Biochemist: This site on a SnoaL-like domain protein from Erythrobacteraceae mixes exposed tryptophan and methionine with acidic loops. How does a nanobody cover the greasy side chains while satisfying the charges and backbone groups around them?

The target sequence is: MSIDQFAKDFTAAVREDRADDYTAMWADDIVSCEPGEGPMSRCEGREQLQQKHDWWNANAEVHSFECAGPYVVGDQFAVNYSMDVTMDGERNEFHETAIYTVRDGKIAEERFFYPTGE

The starting nanobody is: EVKLVESGGGLVQPGGSLRLSCAASGFTLNTYKVGWYRQTPGKQRDLVADIDLFGHTKYGDSVKGRFTISRDNTKNTVYLQMNSLKPEDTAVYYCAAKYASNSDYDYWGQGTQVTVSS

Predicted structure:
Amino acid sequence: MSIDQFAKDFTAAVREDRADDYTAMWADDIVSCEPGEGPMSRCEGREQLQQKHDWWNANAEVHSFECAGPYVVGDQFAVNYSMDVTMDGERNEFHETAIYTVRDGKIAEERFFYPTGE
Amino acid sequence: EVKLVESGGGLVQPGGSLRLSCAASGFTLNTYKVGWYRQTPGKQRDLVADIDLFGHTKYGDSVKGRFTISRDNTKNTVYLQMNSLKPEDTAVYYCAAKYASNSDYDYWGQGTQVTVSS
């Protein structure tokens, strides 16, 4: 499978909230990075990444969710996410870019970019 | 047994500094938002600062620039560095932790007294 088709399949699974499908595309030793210096800012392996997703599912009420992309360059692709989310009683729009690295037909790394505020 | 333990309170001169610690035992803080609250007699508890699982922070307006919240991912502990202390900072300081953003805090410490007096 080409990286172009892989990236399209992954992005479609995320866009459609097909968690069984997109989590199946994670490498066993996946690394997931977000801005920050907290204990979950870097997740290593499926178990820690699933803990972060479980936290998100328990804490976020998603009103809308959009993906732009994928945009493929070499063994990586980017997706731009836009979402309208209520968390901790506050409703906000979030915009973030994710860069995924593909290795051996799996997502080896995901790295998120977004502003961090006070 | 599950608990939060505060330490570091005391008596200090105006302009001085104190460092409060909040250590969790019996559970890990990795996916918890941890906050410091303070209370003066006859008033509600006010948010001083909180820090989430990604290390993102929020501060009460009266303490911005003077107080710093941080977490030590390896010691299961959250700190509040209080600089340029004022008599108005005199209060009982409480540490609290919650997993789910739309609920009450799961755990509260017993509180530690901070007194700023000339």

Structural biologist: We can compare a series of mutants, each against the best design so far, which we call the reference. All structures and binding effects here are computed, and only experiments could confirm them. Numbering runs sequentially along each chain, without an antibody scheme.

Biochemist: Every edit is in the binder. What does F54->S do?

Structural biologist: In CDR2, F54 nestles among target E34, M40, K52 and W55, while its backbone hydrogen bonds to target E37, G38 and S41. The mutant is predicted to bind far worse, with no reliable placement on the target. Serine probably leaves the ring's space unfilled.

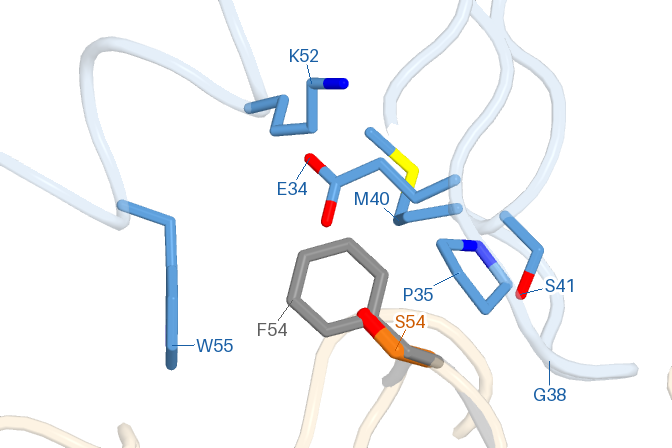
F54->S laid onto the earlier pose, with the old side chain gray, the new one orange and target residues, including E34, M40, K52 and W55, blue. Only one of the repeated predictions is pictured each time, with dashes for its possible hydrogen bonds; the text counts only contacts that most of the models share.

Biochemist: And A100->H?

Structural biologist: A100, in CDR3, only grazes target N59. Predicted binding is better, so this becomes the reference. Histidine merely brushes target A58 and N59. Elsewhere, binder N30 gains contact with target M40, while binder K98 loses its salt bridge to target D88. These mixed shifts don't clearly explain the gain.

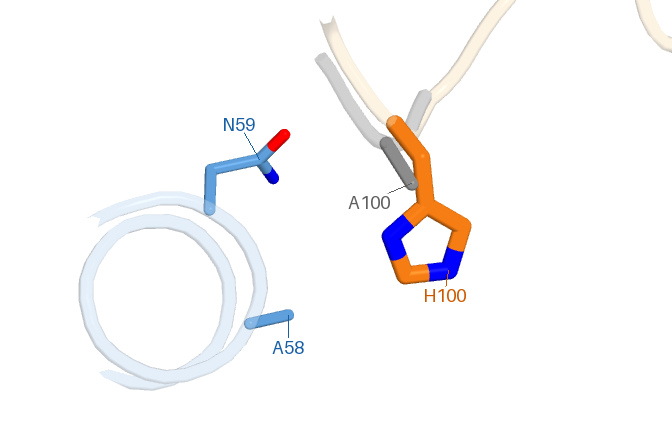
A100->H beside target A58 and N59.

Biochemist: What about N30->E + Y99->K?

Structural biologist: N30 in CDR1 lies against target P39 and M40. Y99 in CDR3 covers target W55 and A58 and hydrogen bonds to W55 and N59. The pair is predicted to bind far worse and yields no convincing complex. Charges may be poorly suited to these largely nonpolar contacts, though either edit could be responsible.

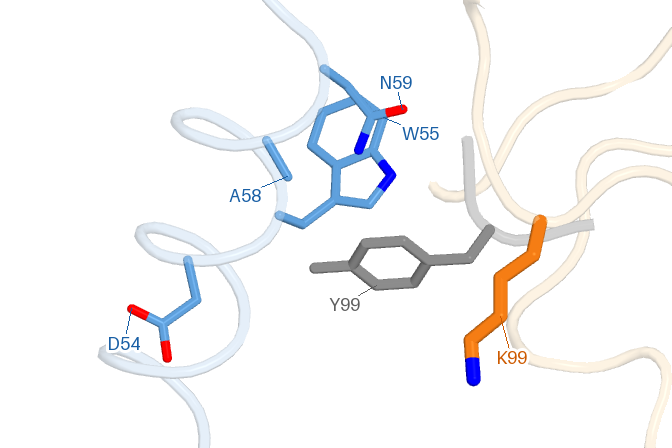
Y99->K near target W55, A58 and N59.

Biochemist: How does L53->W + G55->Y fare?

Structural biologist: L53 in CDR2 rests on target M40 and W55 and shares a backbone hydrogen bond with M40. Binder G55 skims target E37 and G38. Modelled binding is far worse, and the orientation is uncertain. Large rings on either side of binder F54 may crowd the target loop.

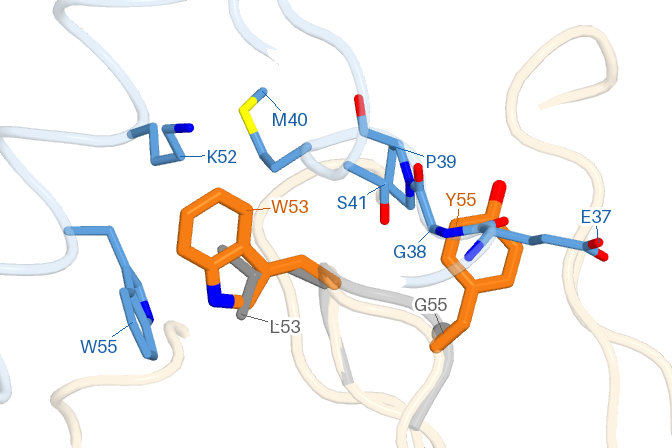
L53->W + G55->Y laid onto the earlier pose, near target E37, G38, M40 and W55.

Biochemist: What happens with H56->F + S101->P?

Structural biologist: H56 in CDR2 hydrogen bonds to the backbone of target P35 and touches T116. S101 in CDR3 hydrogen bonds to target N59 and the D88 backbone. This mutant is predicted to bind better, and both edits carry forward. F56 lies against target P35, G36, Y114 and T116, and P101 against target W55, N59 and D88. Broader packing may outweigh the lost hydrogen bonds, but neither edit can be credited alone.

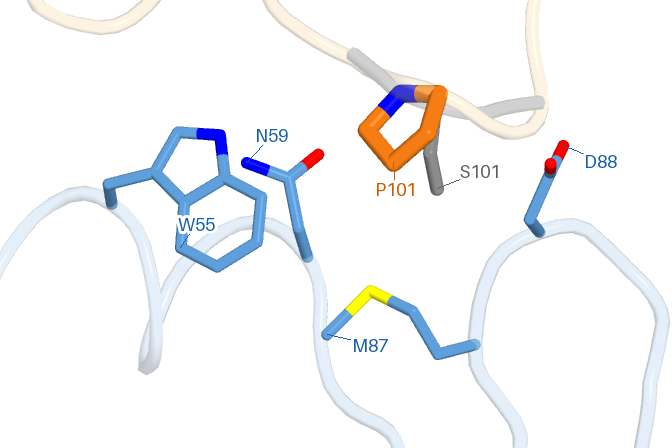
S101->P among target W55, N59, M87 and D88.

Biochemist: From there, T31->F + H100->D?

Structural biologist: T31 in CDR1 touches target M40, and its backbone hydrogen bonds to target W55. H100 now hydrogen bonds to target N59. The prediction is far worse binding. F31 reaches target M40, Q51 and W55, but binder F54 loses contact with W55, and D100 hardly meets target N59. The new ring may disturb existing packing, and aspartate may be unwelcome at an acidic site.

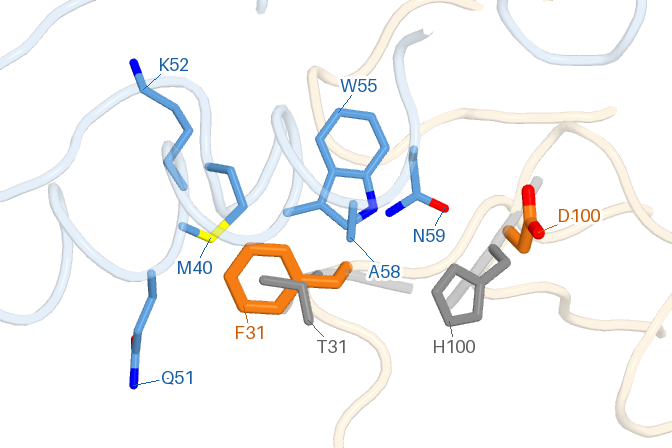
T31->F + H100->D with target M40, Q51, W55 and N59.

Biochemist: And T31->F + L53->P?

Structural biologist: Both original residues engage target M40 and W55. This combination is predicted to bind far worse, without a trustworthy arrangement to inspect. It shares F31 with the previous mutant, which casts suspicion on that ring but leaves proline's own effect unknown.

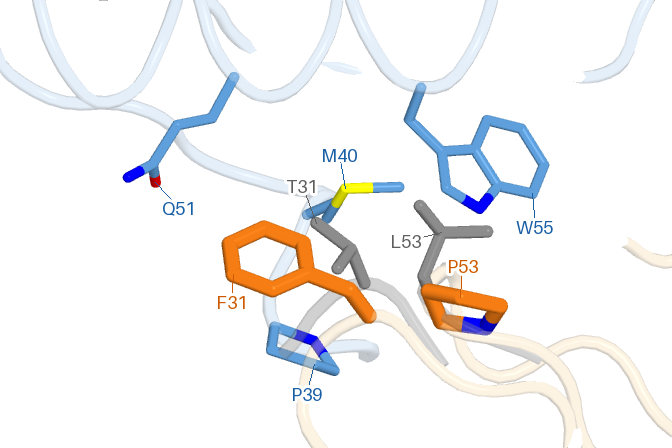
T31->F + L53->P around target P39, M40, Q51 and W55.

Biochemist: What comes of F56->L + T57->R?

Structural biologist: F56 covers target P35, G36, Y114 and T116, whereas T57 has no consistent partner. Computed binding is far worse. Neither new side chain keeps a lasting contact, which suggests that leucine cannot span the patch as the flat ring does. Arginine could carry a separate cost.

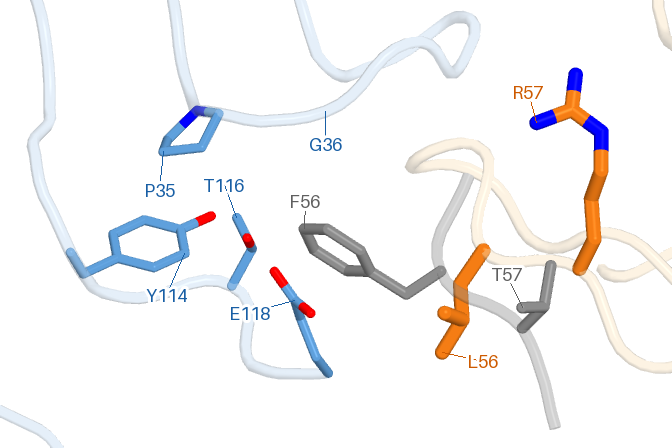
F56->L + T57->R near target P35, G36, Y114 and T116.

Biochemist: How about T31->V + P101->Y?

Structural biologist: T31 sits by target M40 and W55, and P101 fits against target W55, N59 and D88. The mutant is expected to bind far worse, and its position is unresolved. Valine is about the size of threonine, so tyrosine's bulk is a plausible cause, although the lost threonine hydroxyl could matter too.

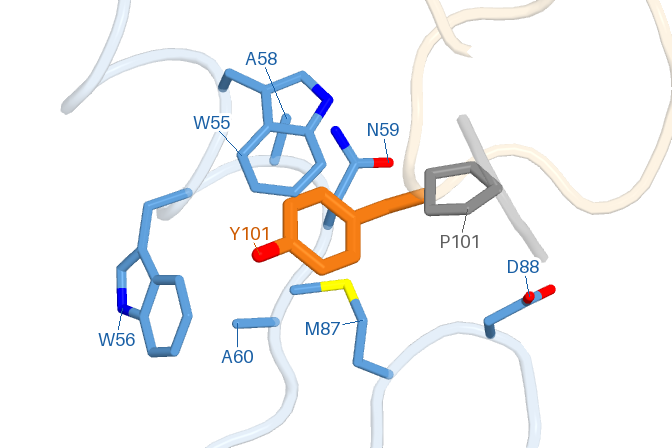
P101->Y laid onto the earlier pose, near target W55, N59, M87 and D88.

Biochemist: What does N102->R do on its own?

Structural biologist: N102 in CDR3 leans on target D88 and hydrogen bonds to the backbone of target D88 and G89. Arginine is predicted to make binding far worse, leaving no dependable complex. A positive charge near aspartate sounds attractive, but those backbone groups probably need a short partner with the geometry of an amide.

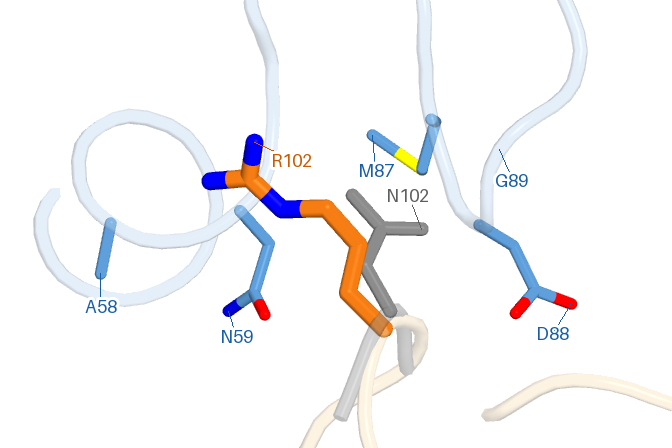
N102->R beside target M87, D88 and G89.

Biochemist: And F54->W + Y99->T?

Structural biologist: F54 occupies the space among target E34, M40, K52 and W55, and Y99 also presses on target W55. Predicted binding is far worse, with no settled docking. Tryptophan may be too large for that space, or threonine too small to replace tyrosine, or both.

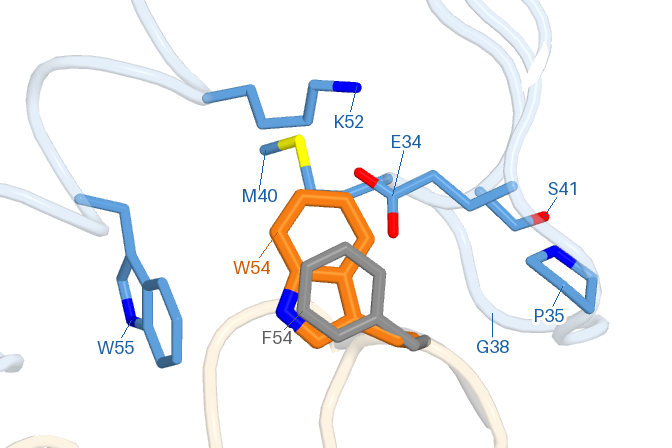
F54->W among target E34, M40, K52 and W55.

Biochemist: What about T31->Y + Y99->N?

Structural biologist: T31 contacts target M40, Y99 hydrogen bonds to target N59, and both engage target W55. This pair is predicted to bind far worse, and its contacts cannot be read reliably. Adding a ring at binder position 31 while removing one at 99 plausibly spoils the fit around the target tryptophan.

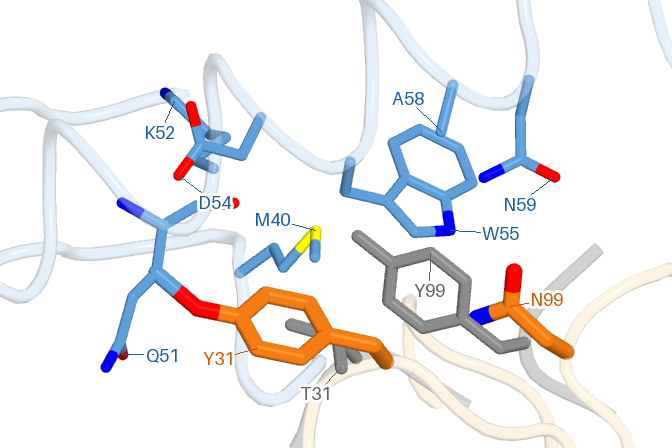
T31->Y + Y99->N around target M40, W55, A58 and N59.

Biochemist: How does L53->P + P101->S fare?

Structural biologist: L53 touches target M40 and W55, with its backbone bonded to M40, while P101 meets target W55, N59 and D88. Modelled binding is better, making this the reference. P53 preserves leucine's contacts, and the restored serine recovers hydrogen bonds to target N59 and D88. Binder K58 also gains a salt bridge to target D88. Proline may steady CDR2, although the edits aren't separated here. Its earlier showing alongside F31 and P101 evidently depends on that context.

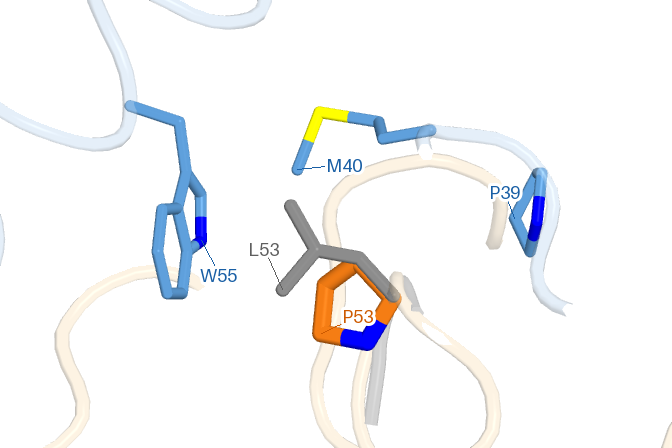
L53->P beside target P39, M40 and W55.

Biochemist: From that reference, F56->W + H100->G?

Structural biologist: F56 now lies on target G36, Y114 and T116, and H100 on target A58. The prediction is far worse binding. W56 keeps target G36 and T116 but misses Y114, G100 makes only glancing contact, and binder N102 loses its hydrogen bonds to target D88 and G89. Glycine may loosen CDR3, while the larger ring may fit less well.

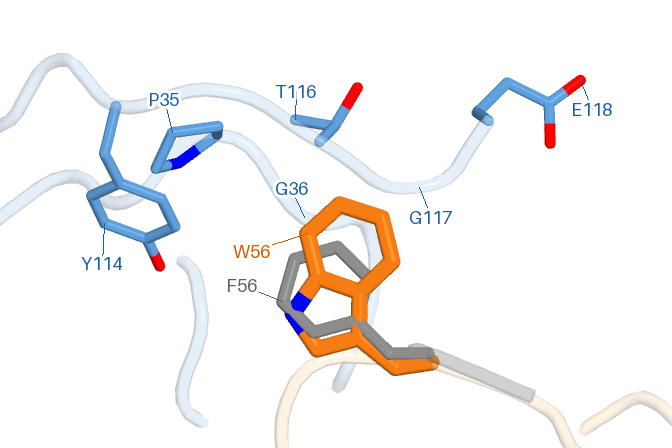
F56->W near target G36, Y114 and T116.

Biochemist: What happens with F54->D + Y99->K?

Structural biologist: Both rings touch target W55, with F54 also against target M40 and Y99 against target A58. The mutant is predicted to bind far worse, and no credible binding mode emerges. It probably sacrifices aromatic packing and puts charges where shedding water is costly.

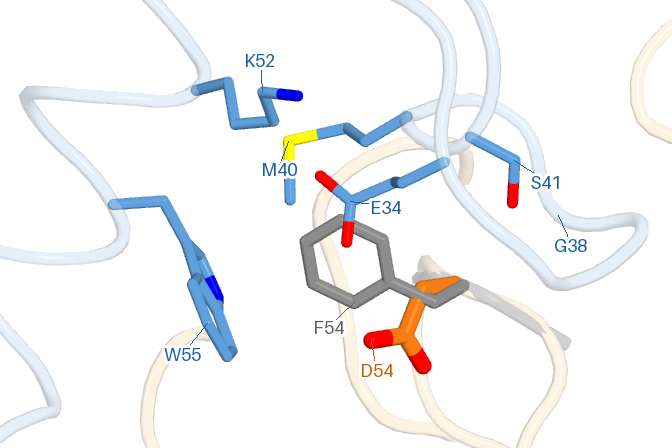
F54->D laid onto the earlier pose, among target E34, M40, K52 and W55.

Biochemist: And K33->D + G55->H?

Structural biologist: K33 in CDR1 forms a salt bridge with target D88, and G55 passes close to target E37 and G38. Computed binding is far worse, with the geometry left in doubt. Charge reversal could repel target D88, and histidine could crowd the turn that glycine occupies.

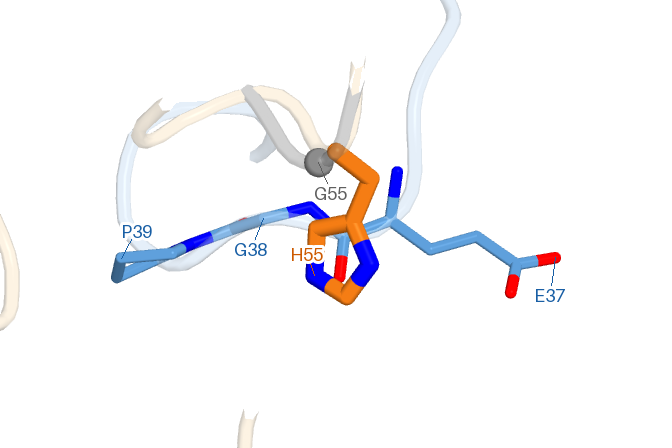
G55->H laid onto the earlier pose, beside target E37, G38 and P39.

Biochemist: What about F54->Q alone?

Structural biologist: The phenyl ring still sits among target E34, M40, K52 and W55. With glutamine, the nanobody is predicted to bind far worse and cannot be placed with confidence. Glutamine has more reach than serine, so the two single edits together suggest a need for a broad, nonpolar face.

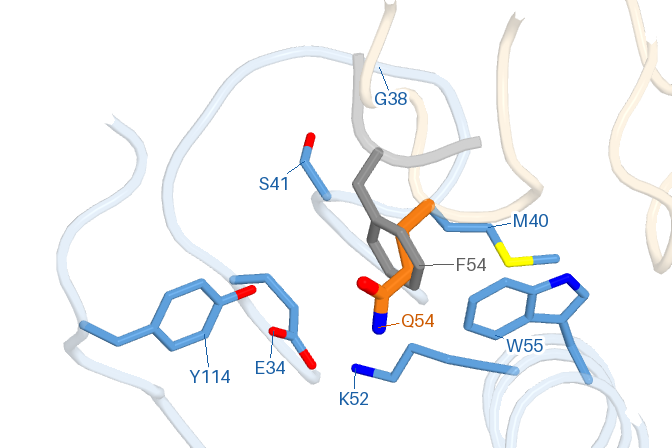
F54->Q among target E34, M40, K52 and W55.

Biochemist: How does N30->S + P53->S do?

Structural biologist: N30 rests on target P39, and P53 on target M40 and W55. Expected binding is far worse. S30 retains target P39, and S53 keeps its packing and backbone bond with target M40 but loses W55. The bond from binder T31 to target W55 also goes, as does the bridge from binder K58 to target D88. A more flexible, polar residue at 53 may be responsible, though S30 could contribute.

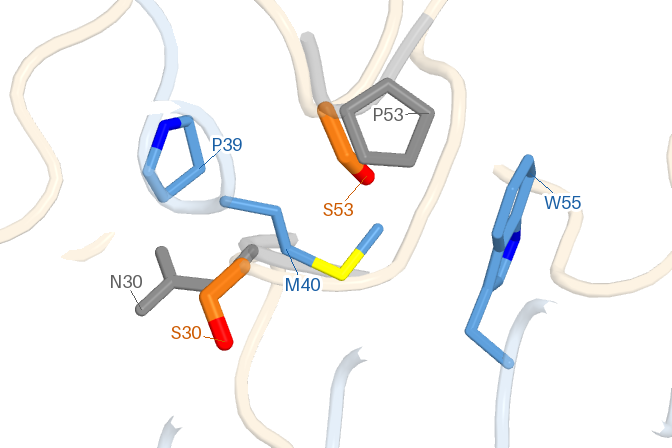
N30->S + P53->S near target P39, M40 and W55.

Biochemist: And G55->Y + N102->V?

Structural biologist: G55 lightly touches target E37 and G38, while N102 bonds to the backbone of target D88 and G89. This mutant is predicted to bind far worse, with no well-defined complex. Valine's side chain cannot make those hydrogen bonds, and tyrosine may be too bulky for the turn, so either could account for it.

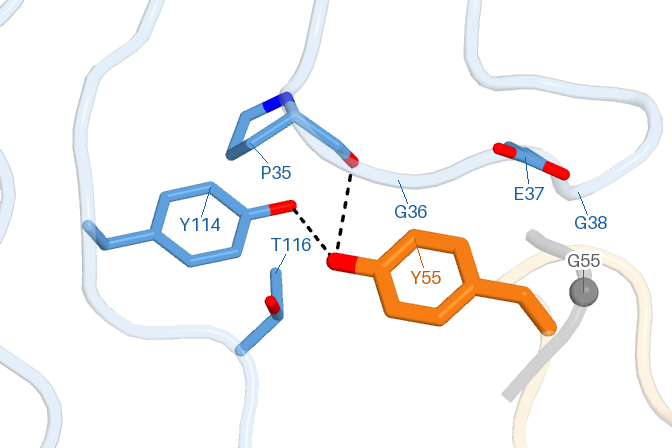
G55->Y near target P35, G36, E37 and G38.

Biochemist: Which design ranks highest overall?

Structural biologist: The one carrying L53->P + H56->F + A100->H, with position 101 back at its original serine. It is predicted to bind far better than the start, and its interface is modelled with confidence.

Its sequence is: EVKLVESGGGLVQPGGSLRLSCAASGFTLNTYKVGWYRQTPGKQRDLVADIDPFGFTKYGDSVKGRFTISRDNTKNTVYLQMNSLKPEDTAVYYCAAKYHSNSDYDYWGQGTQVTVSS

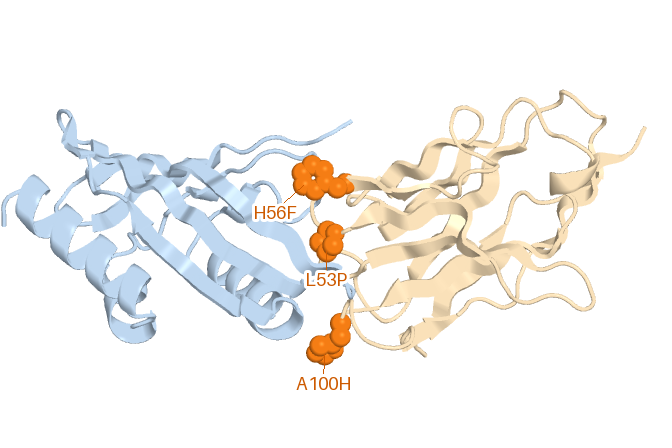
The whole final complex, with the target pale blue, the binder pale orange and the side chains that differ from the start as orange spheres.

Biochemist: So what does this target want from a binder?

Structural biologist: The predictions favor closely fitted nonpolar cover for target M40 and W55. Binder F54 is central, packing with its ring while its backbone bonds to the target loop. Proline or leucine suits binder position 53, with proline in the best design, and binder Y99 covers target W55 and A58. Phenylalanine at binder 56 suits the patch of target G36, Y114 and T116, and histidine is favored over alanine at binder 100.

Around that core, they favor short hydrogen-bonding side chains and positive charge. Binder S101 and N102 engage target N59 and the backbone of D88 and G89, although proline is also accommodated at 101. Binder K33, K58 and K98 pair with target D88 in the final model, while binder N30, R71 and N73 rest on target P39.

The clearest things to avoid, because single edits isolate them, are polar replacements for binder F54 and arginine at 102. With less certainty, paired edits argue against rings at binder 31 and 55, tryptophan at 53, 54 or 56, serine at 53, leucine at 56, tyrosine at 101, removal of Y99 and added acidic side chains. All of these preferences are predictions that still need testing.